The target is the flagellar export chaperone FlgN from an unclassified Colwellia.

Target sequence: MAALAAEQLIAQQLLNLQQLEHLLSVEKEILQQQDPEALISVTEQKRALLEAIQKLDEQNAQNILVKNEIASGIHHKDITEIEAILLRCKDKNHINGQIIQHSSLAAERMKNSLLENHNRSSMTYNSKGKKSGGLSSLGIKA

Starting minibinder: MDSFAEFDEEEGYLYFRVRGREYFFFAPWMDRDDARDLALLLVYLLYNGGSISYEEVEELYESLSQ

Predicted complex (target, then binder):
């Protein structure tokens, strides 16, 4: 029997987050190039990776062996690196969000012009509370 | 109608379909306004690049207006 050690689960999440940081940098470049096919592709890759990160985080949150090993401090280096990557990902995602917001202004004007021929209705925005980008199974908040 | 877009509030995905290709954007890390802005941008860029027709833009933007 080979149960996944906490070390292996933490290493996999570290790898996932390194991939996410890279993908966020690629997304920024694609947004600046305004390449729609590339943007669709990177968004699909980002979705799949975020789902994998969340699934592993949920599994680790339910794993008492992982929780105990983290509390012991044995994985301090990896957890510190995970936290650092999460903070960088949060910053990069914020920048990409600002680029999207700025870049969509022309699209909004086209949409509004197009819909005036059909007695355009007001658009209603719903506000949600912000979601933390941290990994709760590791005690990290970002 | 082969082109439409919608935000799936239950699953948190922005979904749209262009000529039989389906696209999903994961919304739990993105609020609804940001996901909508991304969808508007993608439609705009696809149209300007000649990948979709004006009629497809009309259908997609009407879908996104709800």
């Amino acid at each position: 029997m080979a149960a996944l050690a906490a070390e292996q689960l933490i290493a996999q999440q570290l790898l996932n987050l390194q991939q996410l940081e890279h993908l966020l940098s690629v997304e920024k470049e694609i947004l600046q190039q305004q390449d729609p096919e590339a943007l669709i592709s990177v968004t699909e890759q980002k979705r799949a990776l975020l789902e994998a990160i969340q699934k592993l985080d949920e599994q680790n949150a339910q794993n008492i062996l992982v929780k105990n090993e983290i509390a012991s401090g044995i994985h301090h280096k990896d957890i510190t690196e995970i936290e650092a990557i999460l903070l960088r990902c949060k910053d990069k995602n914020h920048i990409n969000g600002q680029i999207i917001q700025h870049s969509s202004l022309a699209a909004e004007r086209m949409k509004n012009s197009l819909l005036e021929n059909h007695n355009r209705s007001s658009m209603t925005y719903n506000s949600k509370g912000k979601k933390s980008g941290g990994l709760s199974s590791l005690g990290i908040k970002a | 109608m082969d082109s439409f877009a919608e935000f799936d509030e239950e699953e948190g995905y922005l979904y749209f379909r262009v000529r039989g290709r389906e696209y999903f954007f994961f919304a739990p890390w993105m609020d609804r306004d940001d996901a909508r802005d991304l969808a508007l941008l993608l439609v705009y860029l696809l149209y300007n690049g000649g990948s979709i027709s004006y009629e497809e833009v009309e259908e997609l933007y009407e879908s996104l207006s709800q």

All structures and binding outcomes here are computed predictions, not experimental measurements.

## Mutant 1

The binder receives Tyr13Phe, Leu40Val, Leu45Pro and Glu62Arg. Originally, Leu40 rests against target Lys111 and Leu45 against target Gln34 and Pro36; the other two make little contact. The mutant is predicted to bind far less tightly than the starting design, and no reliable complex emerges. Proline may disrupt the binder's first helix, though its effect is not isolated. The starting sequence remains the working design.

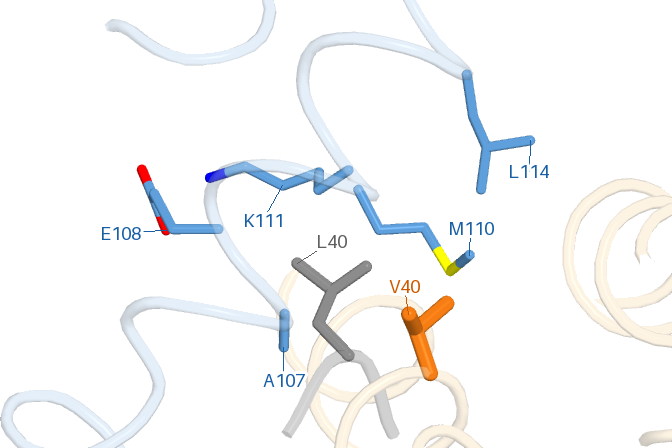
Leu40Val near target Ala107, Glu108 and Lys111, with the old side chain gray, the new one orange and target residues blue. Dashes in these pictures mark polar contacts in a single prediction; the text follows the consensus of the predictions, so the two can differ.

## Mutant 2

Asp37His replaces a first-helix residue that touches target Ser104 and lies near the like-charged Glu108. Predicted affinity, with the working design as reference, is roughly maintained. Histidine contacts target Gln101 and Ser104. Removing the repulsion is apparently not enough, and the mutation is not kept.

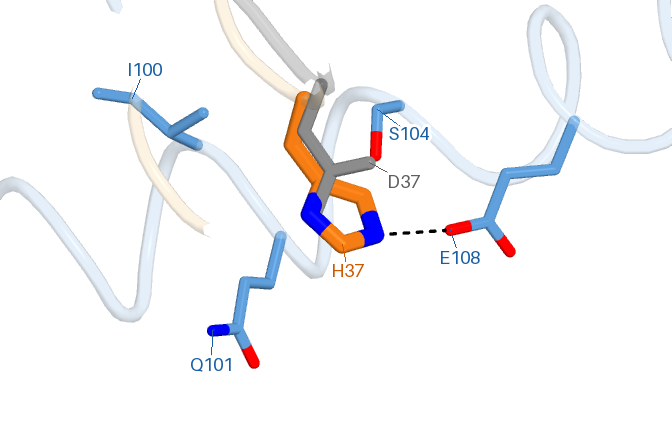
Asp37His beside target Gln101, Ser104 and Glu108.

## Mutant 3

Leu45Met alters the first-helix contact with target Gln34 and Pro36. Judged against the working design, the modelled hold is looser. Methionine keeps both partners and adds target Leu39, so the contacts do not explain the loss.

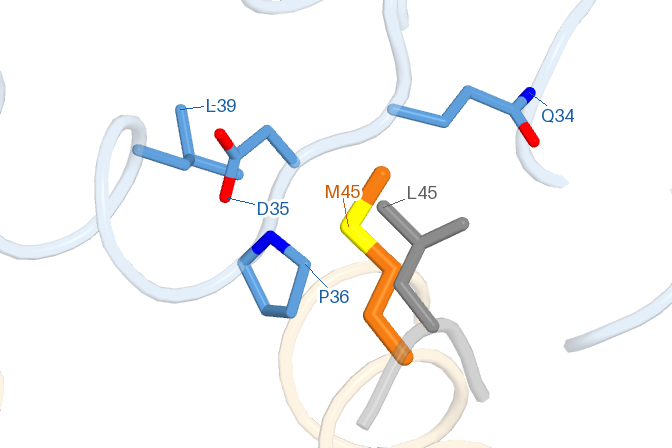
Leu45Met beside target Gln34, Pro36 and Leu39.

## Mutant 4

Glu22Gln, Leu42Ala, Tyr54His and Glu62Asp come together. Leu42 lies against target Leu39 and Ile40, and Tyr54, in the second helix, against target Met110 and Leu114; both glutamates are peripheral. The predicted effect is a much looser hold, with no dependable placement. Lost hydrophobic packing at binder position 42 is one plausible cause.

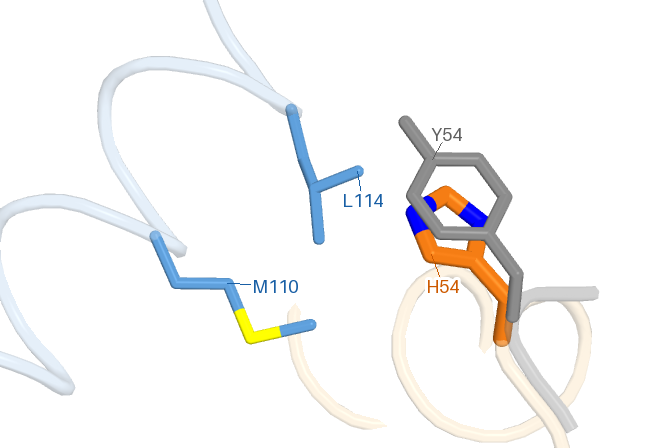
Tyr54His with target Met110 and Leu114.

## Mutant 5

This mutant combines Phe24Asp, Leu38Ala, Leu41Gln and Glu58Trp. Beforehand, Leu38 meets target Leu39 and Ile100, Leu41 meets target Ser103 and Ser104, Glu58 touches target Leu114, and Phe24 only grazes the surface. The mutant is expected to bind far less tightly than the working design. Its position becomes uncertain, perhaps because the first helix loses two nonpolar contact residues.

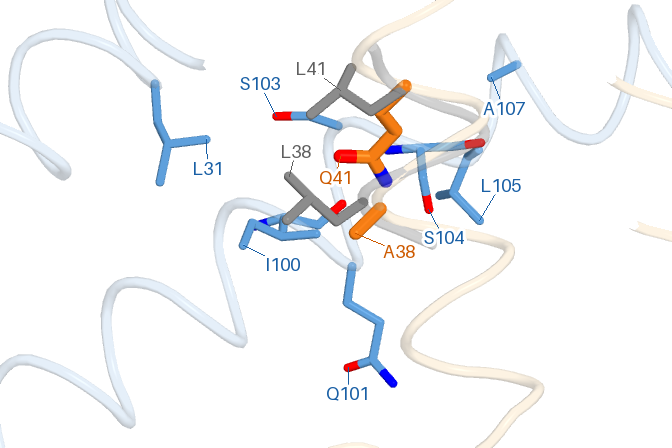
Leu41Gln and Leu38Ala, overlaid on the earlier design's pose, near target Ile100, Ser103 and Ser104.

## Mutant 6

The mutations are Pro28Tyr, Asp33Tyr, Arg36Trp and Asp37Phe. Pro28 and Asp33 hardly reach the target, Arg36 forms a salt bridge with target Glu108, and Asp37 touches target Ser104. Computed affinity stays about level. The binder shifts, setting Tyr28 against target Leu50, Trp36 against target Lys111 and Tyr125, and Phe37 against target Gln101 and Ser104. New packing may merely offset the lost salt bridge, and nothing is kept.

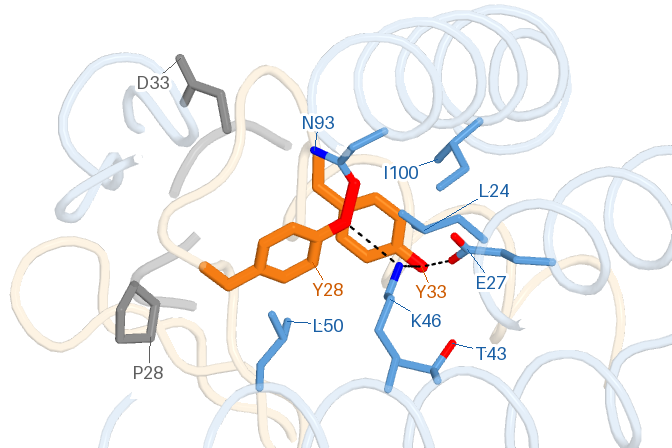
Pro28Tyr and Asp33Tyr with target Lys46, Leu50 and Ile100.

## Mutant 7

Arg21Val and Phe26Tyr in the third strand accompany Val57Glu and Tyr61Ile in the second helix. Arg21 has no steady partner, Phe26 touches target Arg47 and Glu51, and Val57 and Tyr61 both cover target Met110 and Leu114. Against the working design, the predicted hold is far looser. No clear binding mode remains, possibly because Glu57 brings a charge to a hydrophobic patch.

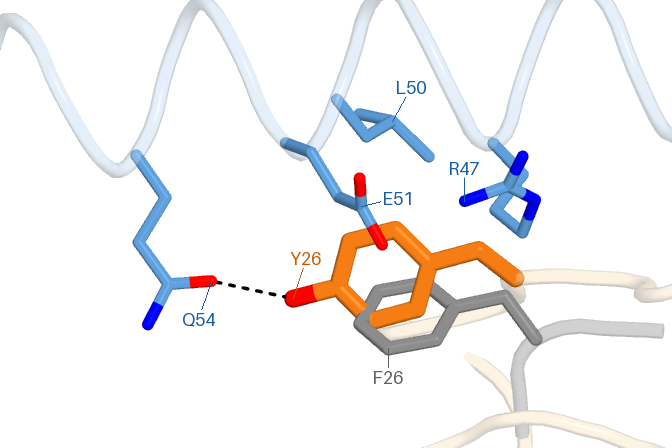
Phe26Tyr near target Arg47, Leu50 and Glu51.

## Mutant 8

Next come Leu38Tyr, Leu46Tyr, Glu58Met and Leu64Lys. Leu38 contacts target Leu39 and Ile100, Leu46 target Pro36 and Ile40, and Glu58 target Leu114; Leu64 has no consistent contact. The modelled effect is a far looser hold, without a trustworthy complex. The two tyrosines may be too bulky for sites that accommodate leucine.

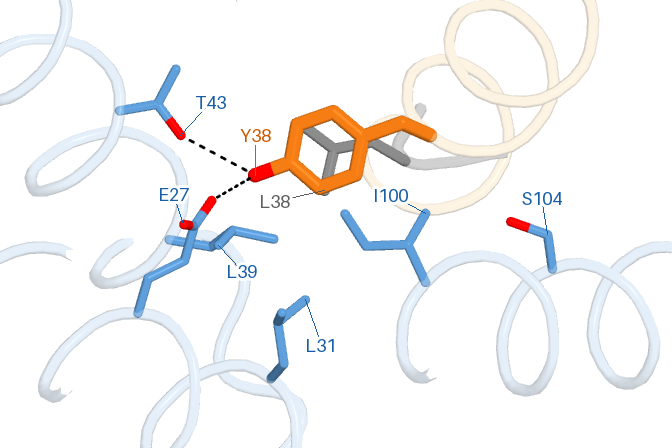
Leu38Tyr among target Leu31, Leu39 and Ile100.

## Mutant 9

Asp37Ala trims the side chain beside target Ser104 and Glu108. This mutant is predicted to bind more tightly than the working design, and replaces it. Alanine makes only glancing contact, but binder Asp34 and the backbone of Asp33 gain hydrogen bonds to target Gln101. Since histidine also removes the charge without benefit, small size probably matters, letting the helix settle against the target.

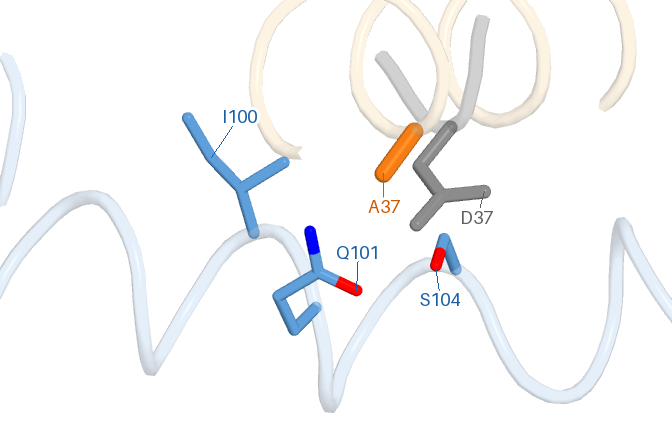
Asp37Ala beside target Ile100, Gln101 and Ser104.

## Mutant 10

Leu40Lys changes a residue that now only brushes target Ala107, Glu108 and Lys111. Predicted affinity is essentially maintained. Lysine forms a salt bridge with target Glu108, but the binder moves, and its Tyr47 and Tyr54 leave target Met110. Gains and losses seem to cancel, and Leu40 stays.

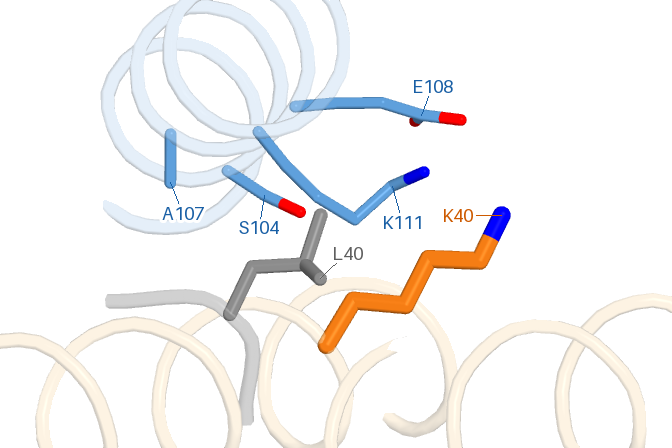
Leu40Lys near target Ala107, Glu108 and Lys111.

## Mutant 11

Glu58Val replaces a residue that touches target Leu114 and hydrogen-bonds to target His118. Judged against the working design, the computed hold is neither clearly firmer nor looser. Valine leans on His118 in a shifted complex, suggesting that the hydrogen bond is replaceable. Glu58 stays.

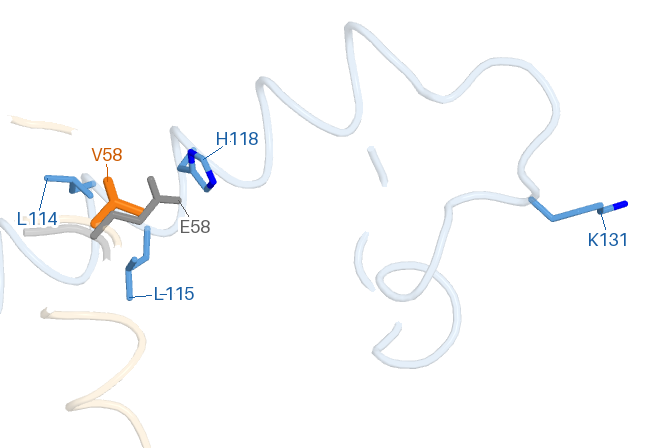
Glu58Val beside target Leu114, Leu115 and His118.

## Mutant 12

Trp29His, Leu45Phe, Leu46Met and Tyr54Glu come together. Loop residue Trp29 touches target Leu50, both leucines meet target Pro36, and Tyr54 covers target Met110 and Leu114. The predicted effect is a tighter hold, and all four enter the working design.

The binder shifts: Phe45 adds target Leu39, Glu54 keeps only target Leu114, and His29 and Met46 retain the earlier partners. Binder Phe25 also gains target Ile40. The overall fit may improve, but no single mutation can take credit, especially as Leu45Met also reaches Leu39 and fares worse.

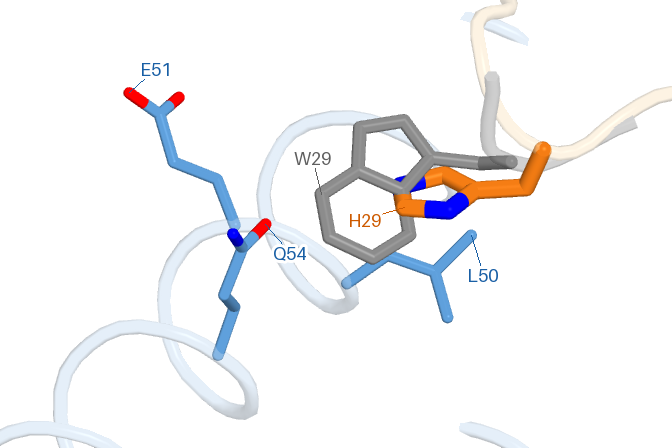
Trp29His near target Leu50, Glu51 and Gln54.

## Mutant 13

Leu38Lys alters the first-helix contact with target Leu39 and Ile100. The mutant is predicted to bind far less tightly than the working design. Lysine gains a salt bridge to target Glu27 and a hydrogen bond to target Thr43, but approaches target Lys46. Repulsion and the burial of a charge among nonpolar residues probably outweigh the new bonds.

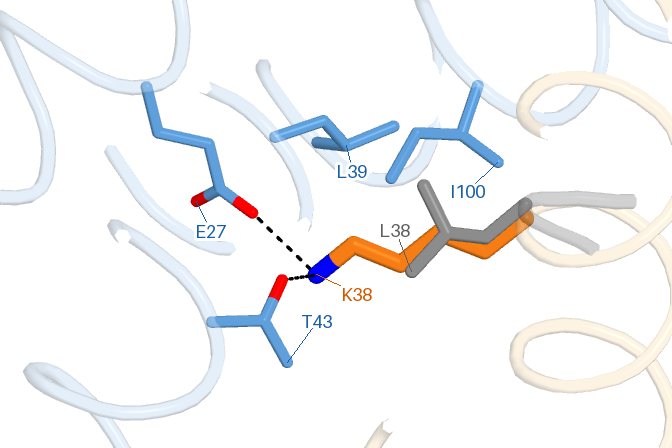
Leu38Lys among target Glu27, Leu39, Thr43 and Ile100.

## Mutant 14

Pro28Ser changes a loop residue that skims target Arg47. Predicted affinity increases greatly, and the mutation joins the working design. Serine makes equally little contact, but neighbouring His29 now reaches target Thr43 and Lys46, while binder Leu38 loses target Ile100. Removing proline's backbone constraint may let the loop fit more closely.

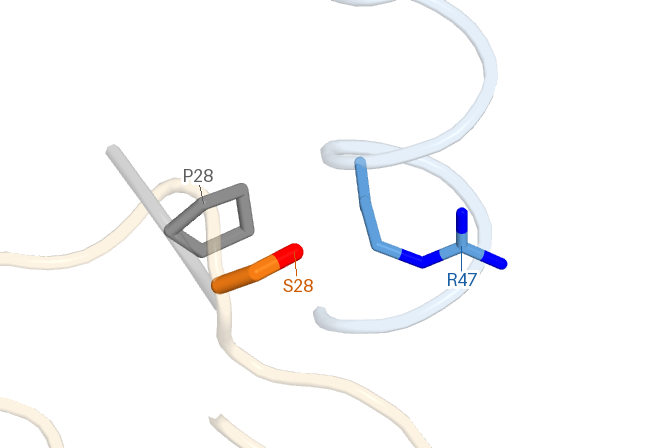
Pro28Ser beside target Arg47.

## Mutant 15

Val57Phe enlarges a second-helix residue facing target Met110 and Leu114. Compared with the working design, the modelled hold is much looser. Phenylalanine adds target Lys111, but binder Glu58 loses target His118 and binder His29 loses target Thr43. The ring may prop the surfaces apart.

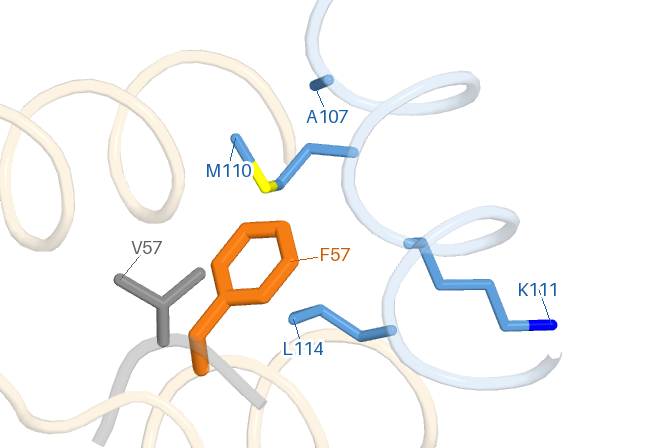
Val57Phe near target Met110, Lys111 and Leu114.

## Mutant 16

The mutation is Leu40Asn, where leucine lightly touches target Ala107, Glu108 and Lys111. The computed effect is a far looser hold, with no convincing placement. Such slight contacts do not explain the loss. Because lysine is tolerated, asparagine's poor helix-forming tendency is a likelier cause than polarity alone.

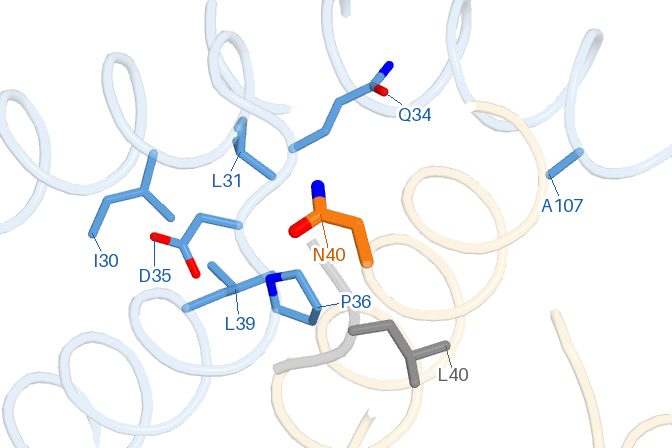
Leu40Asn with target Leu31, Gln34, Leu39 and Ala107.

## Mutant 17

Leu38Arg replaces the leucine resting on target Leu39. The mutant is expected to bind far less tightly than the working design. Like lysine, arginine pairs with target Glu27 and hydrogen-bonds to target Thr43 while nearing target Lys46, again suggesting that a positive charge costs more here than its bonds repay.

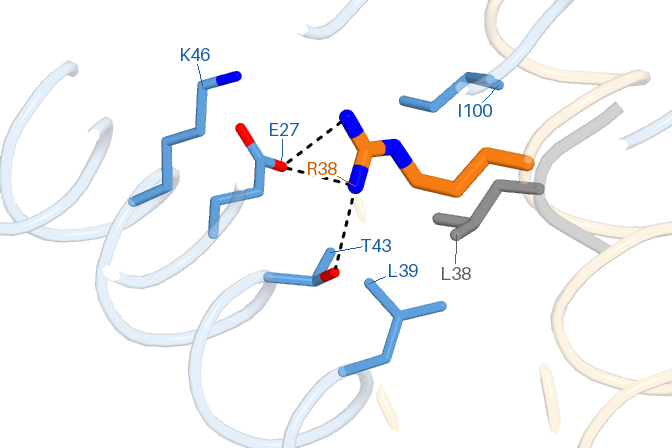
Leu38Arg among target Glu27, Thr43 and Lys46.

## What the predictions favor

The best design is mutant 14, predicted to bind far more tightly than the start. It carries Pro28Ser, Trp29His, Asp37Ala, Leu45Phe, Leu46Met and Tyr54Glu.

Final sequence: MDSFAEFDEEEGYLYFRVRGREYFFFASHMDRDDARALALLLVYFMYNGGSISEEEVEELYESLSQ

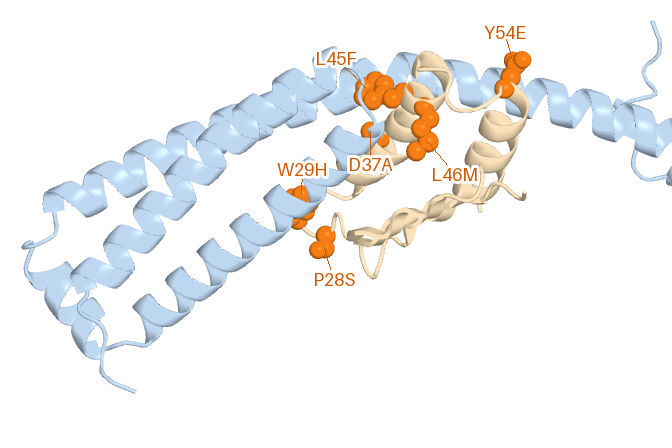
The final complex, with the target pale blue, the binder pale orange and side chains that differ from the start as orange spheres.

The predictions favor nonpolar side chains over two target patches. Binder Phe25, Leu38, Leu42, Phe45 and Met46 cover the patch formed by Pro36, Leu39 and Ile40, while binder Tyr44, Tyr47 and a compact Val57 cover the one around Met110 and Leu114. Polar contacts complete the interface: binder Arg21 and Tyr23 engage target Glu37, and binder Asp33 and Asp34 engage target Gln101.

Small residues that scarcely touch the target also matter. Alanine is favored at binder position 37 and serine at 28, apparently because they help nearby residues such as His29 make contact. The predictions argue against positive charge at binder position 38, a bulky ring at 57, asparagine at 40 and methionine at 45.